Interviewer: The target is translation initiation factor 2 subunit beta from an unclassified Candidatus Bathyarchaeota, possibly just one domain of it: MEDKYLKSLDRALEKIPKKSISAERFEEPKPEIMVFGRSKTMVANFADIAKRLNRDPQHILKFLSKELATKCNFDGQRVFFQGKFQEEPITRLLHIYITNYVVCPICHRPDTKVEKSGRYLSLVCEACGAKSPARPL

The starting binder is: SEAREKEIRLLKVLSKQQLEDILYRLDEIEKIKDKKERKEAVKEFADFLAKFEILKELKDFIIDNPEYFLRMLRQLKRDIRRLIRKKQ

A model of the two together, with the target as the first chain:
């Protein structure tokens, strides 16, 4: 009896989308920060960060620019912020961004993407298959 | 214990509205006193689950084993209520 039930559950579980990320624990990407003079802060690995989070770089930059109250220039790999910012504030803001906009609200994994659903954006979890409303900036 | 862990994994992928729809139907089944009517309601519930891509694999088991399903009904409802509270 229970063996038949377990087999039915196993067949159902096989239909859940396989995780796009290996079984490794997720480690939040660390920004590589350099300050040039007194007027600019660079994040050297910004494109790699956006790729690892599977997010539009402009979406992340809109959040960061707003929170840092400054302008940025993205060259396709690196981002330059106007002003002198330490690594800790930028790392903290990235953590907030990941927690609020990347982590699946149901399974708490970061394996998500954004899809357009009519006029709304949906957060689609590739680890558990859940669809949730995307949180606005 | 193993079965319950797997059940919770399946339920976690459902939306809040889907969980609420399931919970409503389970509540209605529990209210039925007549054994014949309750078994028919369990069959209708199995047909409802078949509308979900991931849950349709459970249909045949529930139809074939309605008494086993009824024994787990209260625990299943508690687990669903807990999951609904965690969703936005």
């Amino acid at each position: 009896m229970e063996d038949k039930y377990l087999k039915s559950l196993d067949r159902a579980l096989e239909k859940i989308p396989k995780k796009s990320i290996s079984a490794e624990r997720f480690e939040e990407p660390k920004p590589e920060i350099m300050v040039f003079g007194r007027s600019k802060t660079m994040v050297a690995n910004f494109a790699d960060i956006a790729k690892r989070l599977n997010r539009d770089p402009q979406h992340i930059l809109k959040f960061l620019s707003k929170e840092l109250a400054t302008k940025c220039n993205f060259d396709g790999q690196r981002v330059f912020f106007q002003g002198k910012f330490q690594e800790e504030p930028i790392t903290r803001l990235l953590h907030i961004y990941i927690t609020n906009y990347v982590v699946c609200p149901i399974c708490h994994r970061p394996d998500t993407k954004v899809e357009k659903s009519g006029r709304y954006l949906s957060l689609v979890c590739e680890a558990c298959g859940a669809k949730s409303p995307a949180r606005p900036l | 214990s193993e079965a319950r862990e797997k059940e919770i994994r399946l339920l976690k992928v459902l939306s809040k509205q889907q969980l609420e729809d399931i919970l409503y139907r389970l509540d209605e089944i529990e209210k039925i006193k007549d054994k014949k009517e309750r078994k028919e309601a369990v069959k209708e519930f199995a047909d409802f689950l078949a509308k979900f891509e991931i849950l349709k694999e459970l249909k045949d088991f529930i139809i074939d084993n309605p008494e086993y399903f009824l024994r787990m009904l209260r625990q299943l409802k508690r687990d669903i209520r807990r999951l609904i509270r965690k969703k936005q």

Designer: Every structure and outcome here is a computed prediction, untested by experiment.

Interviewer: The first variant swaps E7M in the binder's first helix and L58S in its fourth. The start, our reference, has no reliable placement on the target, so neither has known contacts. Is predicted binding up, down or flat?

Designer: Down. The variant has no reliable placement either, and I can't separate the two swaps.

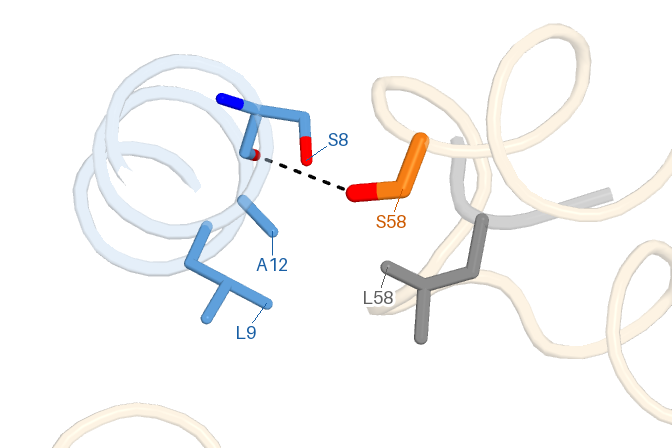
L58S near target S8, L9 and A12, with the old binder overlaid on the new pose; close-ups show old side chains gray, new ones orange and target residues blue. Throughout, dashed lines are the polar contacts of just the one model drawn; the text follows the consensus of the predictions, so the two can differ.

Interviewer: Next is L10Y, in the first helix, again without known contacts. What is the predicted consequence?

Designer: Reduced binding. Tyrosine is bulkier and more polar than leucine, but the pose is too uncertain to say whether that matters.

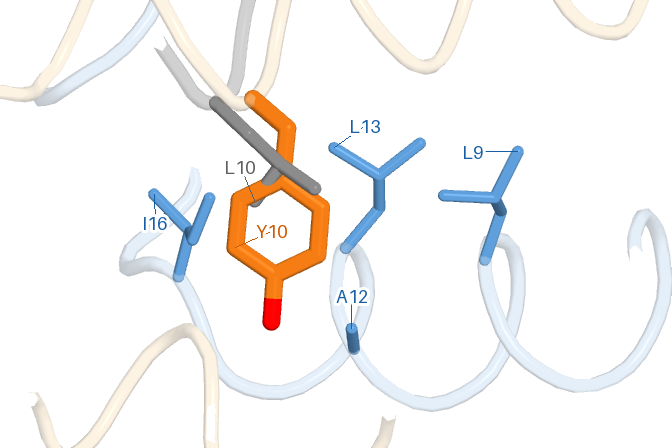
L10Y with target L9, A12, L13 and I16.

Interviewer: Do K6E, E7K and L10A, all in that helix, make the modelled binder less effective?

Designer: Yes, less effective. Two charges reverse and a hydrophobic side chain shrinks, with no dependable contacts to explain the loss.

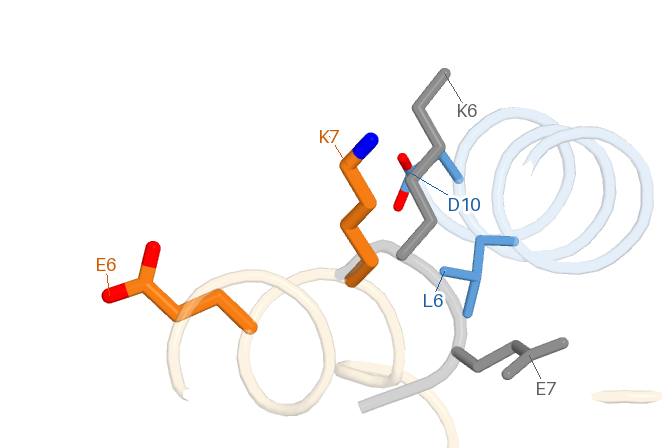
E7K and K6E near target L6 and D10, with the old binder overlaid on the new pose.

Interviewer: Take I54D in a loop, with Y68R and M72F in the fifth helix. Would you expect a looser hold?

Designer: Yes, it is predicted to loosen. Putting charges in place of two largely hydrophobic residues could be costly, but the placement remains unresolved.

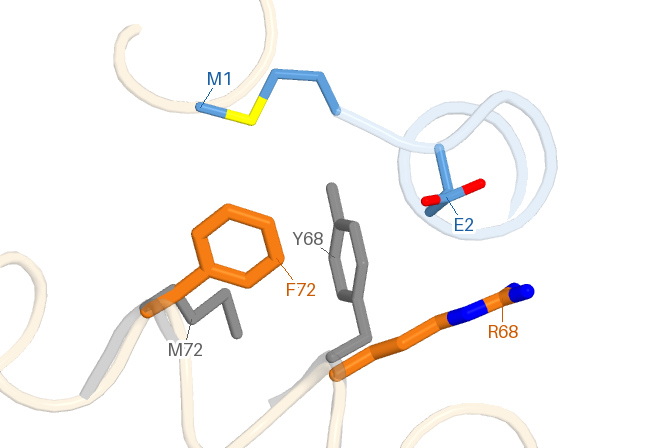
Y68R and M72F near target M1 and E2, with the old binder overlaid on the new pose.

Interviewer: E53R reverses a charge in that loop. Is its predicted effect enhancing, neutral or detrimental?

Designer: Neutral. The binder still finds no definite position, and the start remains the reference.

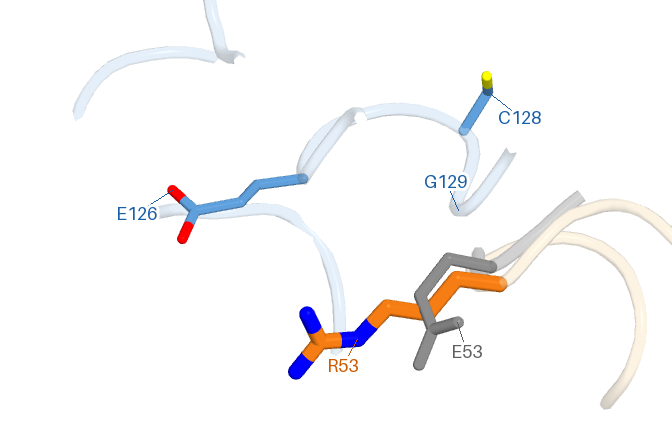
E53R near target E126, C128 and G129, with the old binder overlaid on the new pose.

Interviewer: And E53Y, at the same position: up, down or flat?

Designer: Up in the prediction, making this the reference. A credible pose appears, with Y53 against target K15 and A130 and its backbone hydrogen-bonded to that of target K131. The ring may help settle the loop, although the backbone bond doesn't itself require tyrosine.

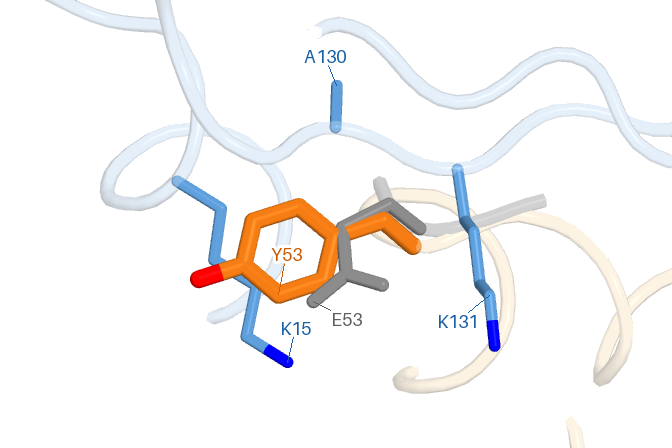
E53Y with target K15, A130 and K131, with the old binder overlaid on the new pose.

Interviewer: E20, in the binder's second helix, just grazes target R135. How would you sum up E20D?

Designer: Predicted binding is unaltered, so the swap isn't kept. Aspartate grazes R135 too, while binder F52 loses touch with target S132. So slight a contact probably tolerates a shorter acid.

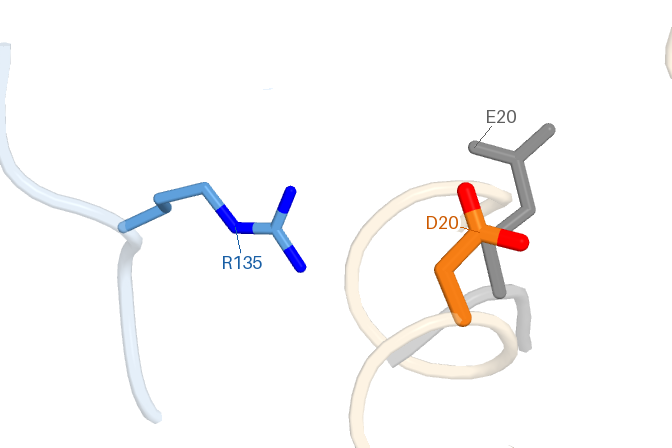
E20D with target R135.

Interviewer: V13, in the first helix, rests against target I16 and I106. Does V13A make the binder less effective?

Designer: Yes, by the prediction, and the pose becomes uncertain. Alanine is probably too small to cover those isoleucines.

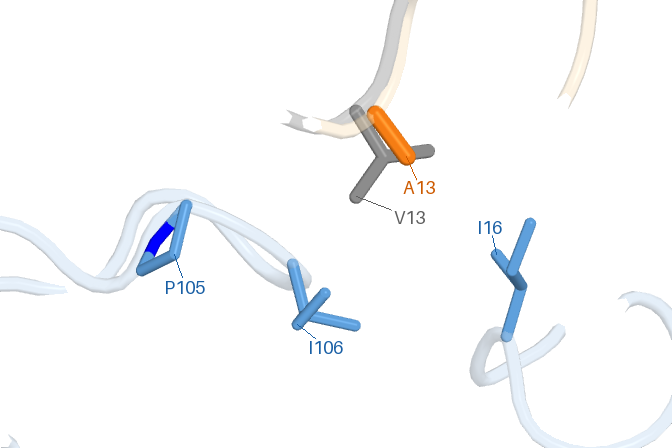
V13A with target I16, P105 and I106, with the variant overlaid on the earlier pose.

Interviewer: E57, in the fourth helix, lies against target A12 and forms salt bridges with target R11 and K15. Would you expect E57Q to loosen the hold?

Designer: Yes, the modelled hold loosens, and no clear placement survives. Glutamine is nearly the same size but neutral, which suggests the negative charge is what counts.

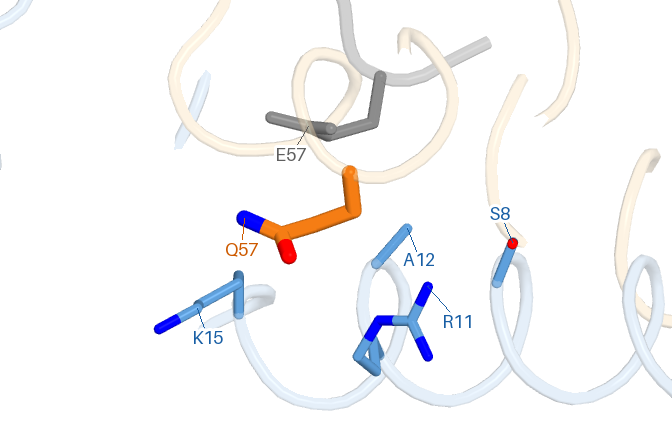
E57Q with target S8, R11, A12 and K15.

Interviewer: Now L10Q, D21E and I54L together. L10 touches target A12 and L13, D21 pairs with target R135, and I54 nestles among target A12, K15, I16 and I106. How do you classify the predicted effect?

Designer: Strongly detrimental, with no trustworthy pose. Glutamine brings polarity to a hydrophobic contact, glutamate lengthens a salt-bridging side chain, and leucine branches differently from isoleucine. Any of them could be responsible.

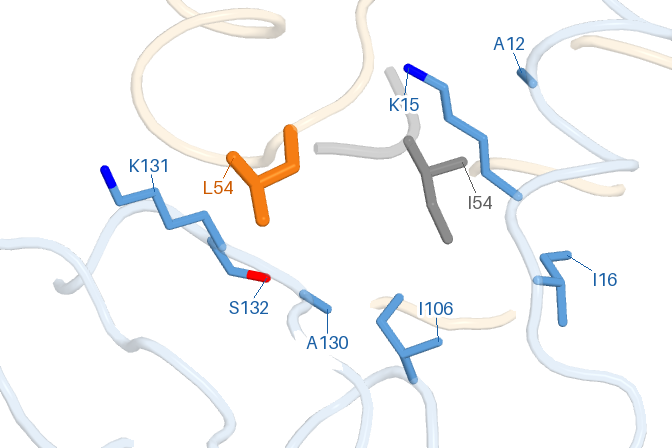
I54L with target A12, K15, I16, I106, A130, K131 and S132, with the variant overlaid on the earlier pose.

Interviewer: Binder L58 leans on S8 and L9 of the target's opening helix. Is L58A up, down or flat?

Designer: Predicted binding is down, and the placement is unreliable. The earlier variant with serine here also fell, consistent with a need for hydrophobic bulk.

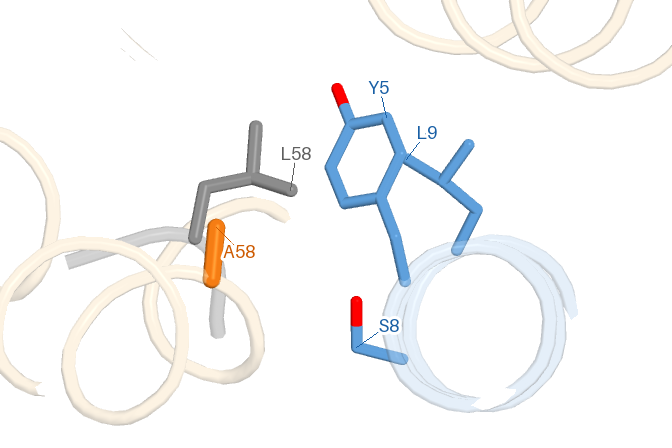
L58A with target Y5, S8 and L9.

Interviewer: L14, in a binder loop, makes no consistent target contact. What follows from L14R?

Designer: Reduced predicted binding and an unsettled pose. The contacts don't explain it, though leucine might support the binder's own fold.

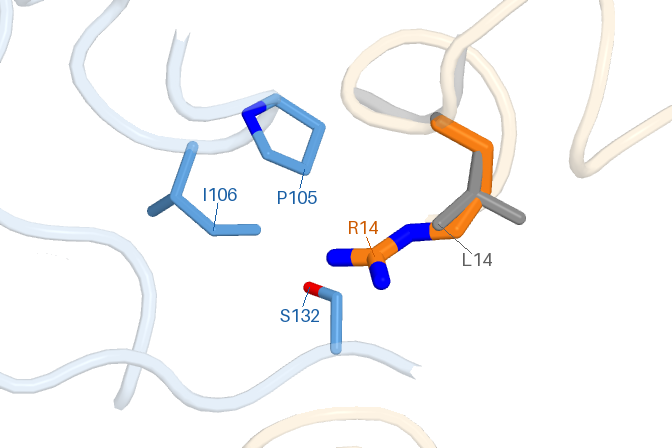
L14R with target P105, I106 and S132, with the variant overlaid on the earlier pose.

Interviewer: Q18, in the second helix, touches target P105 and hydrogen-bonds to the backbone of target P133. Does Q18F make the binder less effective?

Designer: No, it is predicted to be about equally effective, and isn't kept. The ring covers target P105 and I106, and binder K6 reaches target D10. But the P133 bond goes, as do binder D21's salt bridge, F48's contact with target P133 and Y53's backbone bond. Gains and losses seem to cancel.

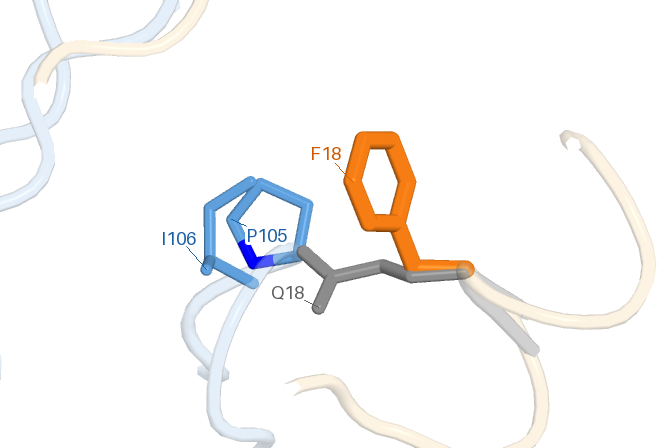
Q18F with target P105 and I106, with the old binder overlaid on the new pose.

Interviewer: Consider V13H with S15N. V13 contacts the target's two isoleucines, while S15, in a loop, only brushes target T99, N100 and P105. Would you expect the hold to loosen?

Designer: No, it is predicted to tighten greatly, and this becomes the reference. H13 meets target I16, and N15 sits against target N100. Binder Q17 gains a backbone hydrogen bond to N100, and Q18 bonds to target S132 while leaving P105; binder I54 leaves target K15. A better polar fit around N100 may be the reason, but neither swap can take the credit alone.

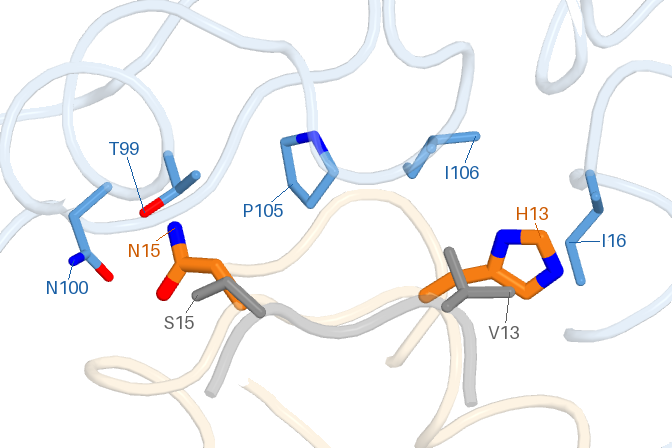
V13H and S15N with target I16, T99, N100, P105 and I106.

Interviewer: Next, Y53F and E57K. Y53 touches target K15 and A130 and bonds to K131's backbone, while E57 pairs with target R11 and K15. Enhancing, neutral or detrimental?

Designer: Severely detrimental in the prediction, with no dependable pose. Lysine would face two positive charges, which fits the E57Q result, though losing tyrosine's hydroxyl may also contribute.

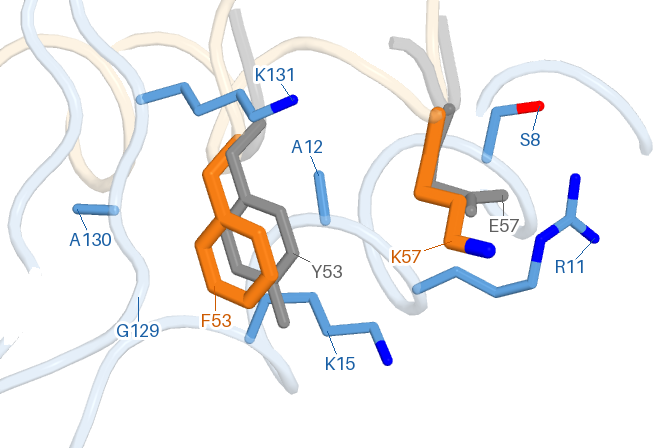
E57K and Y53F with target S8, R11, A12, K15, G129, A130 and K131.

Interviewer: K51, in the third helix, lies on target Y120 and P133. Up, down or flat for K51Q?

Designer: Up, as computed, giving a new reference. Glutamine keeps both contacts. Binder Q17 gains a hydrogen bond to target R135's backbone, while N15 slips off target N100. A neutral side chain may suit this uncharged pair better.

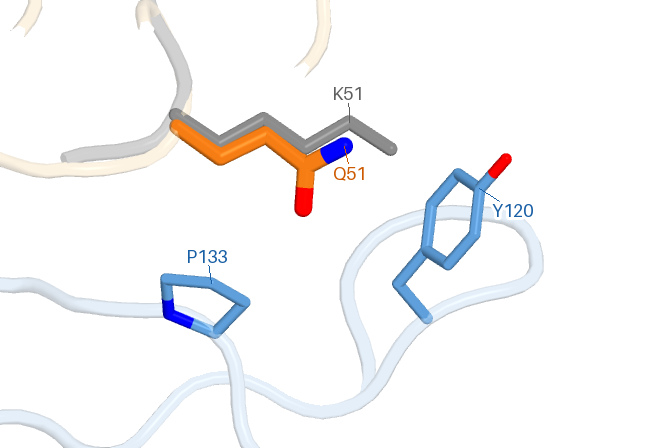
K51Q with target Y120 and P133.

Interviewer: Now E2Y and Q17T. E2, in the first helix, touches target L6. Q17, in the second, lies against target N100 and R135 and hydrogen-bonds to both and to Y101. What is the predicted consequence?

Designer: Greatly reduced binding. Y2 hardly reaches L6, though binder K6 now touches it. T17 bonds to N100 and contacts R135, but the backbone-mediated bonds and the Y101 bond vanish, along with binder E20's salt bridge to R135. Branched threonine may fit this network poorly, but E2Y could share the blame.

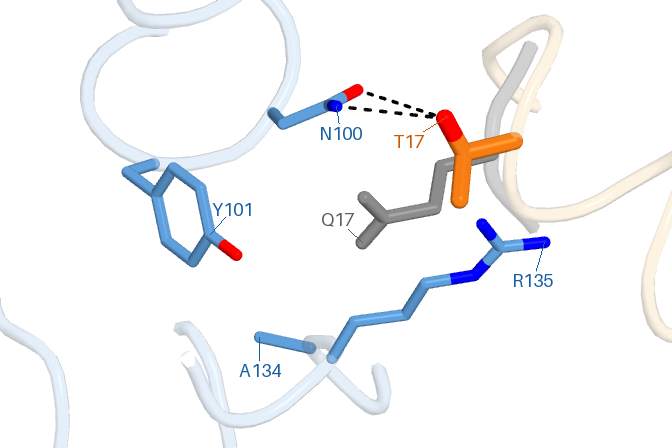
Q17T with target N100, Y101, A134 and R135.

Interviewer: Take A3K, Q17N and Y53E. A3, in the first helix, touches target Y5, and Q17 has the network just described. Y53 contacts target K15, A130 and K131. Is the binder less effective?

Designer: No, it is predicted to be more effective, and all three are kept. K3 spans target Y5 and L6. N17 loses the Y101 bond but makes backbone-mediated bonds with N100 and R135. E53 forms a salt bridge with K15 and retains the backbone bond to K131. Binder N15 and I54 regain target N100 and K15, respectively. The credit can't be divided, but the return to glutamate shows that tyrosine is dispensable in this setting.

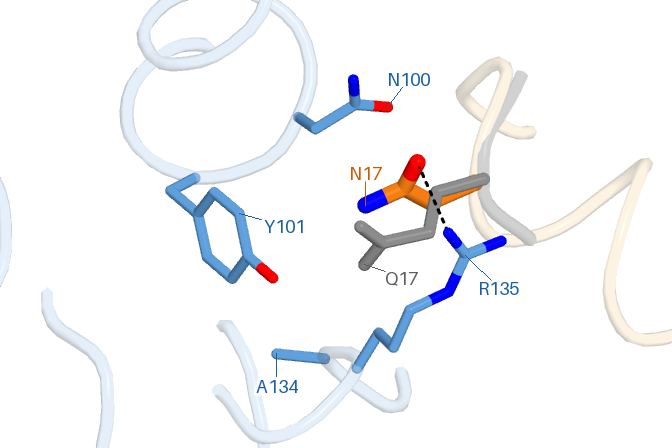
Q17N with target N100, Y101, A134 and R135.

Interviewer: Which design is best overall?

Designer: That last one, predicted to bind far better than the start, with a confidently modelled interface. It carries A3K, V13H, S15N, Q17N and K51Q: SEKREKEIRLLKHLNKNQLEDILYRLDEIEKIKDKKERKEAVKEFADFLAQFEILKELKDFIIDNPEYFLRMLRQLKRDIRRLIRKKQ

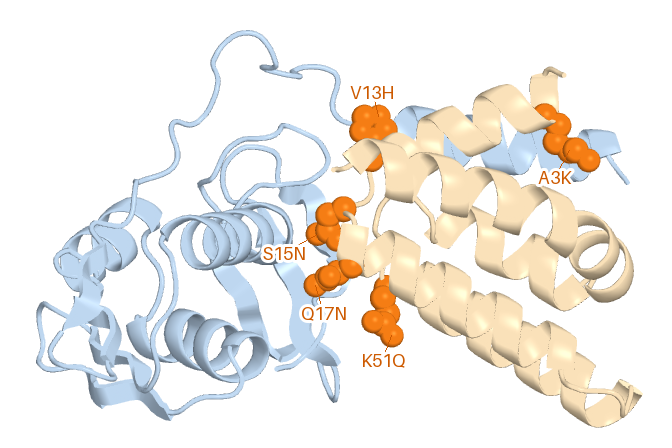
The final complex, target pale blue and binder pale orange, with side chains that differ from the start as orange spheres.

Interviewer: What does this target want from a binder?

Designer: The predictions favor hydrophobic cover along its opening helix and nearby isoleucines, from binder L10, I54 and L58, with F61, Y68 and M72 around target Y5. They favor acids facing its positive charges: binder E57 at R11 and K15, E53 at K15, and E20 and D21 at R135. Neutral amides suit binder positions 15, 17, 18 and 51, along target N100, Y120 and the stretch from S132 to R135. Position 13 takes valine or histidine against target I16.

They disfavor shrinking binder 13 or 58, removing the negative charge at 57, and arginine at 14. Threonine at 17 and polar side chains at 10 or 54 are also suspect, though that evidence comes mostly from combined swaps.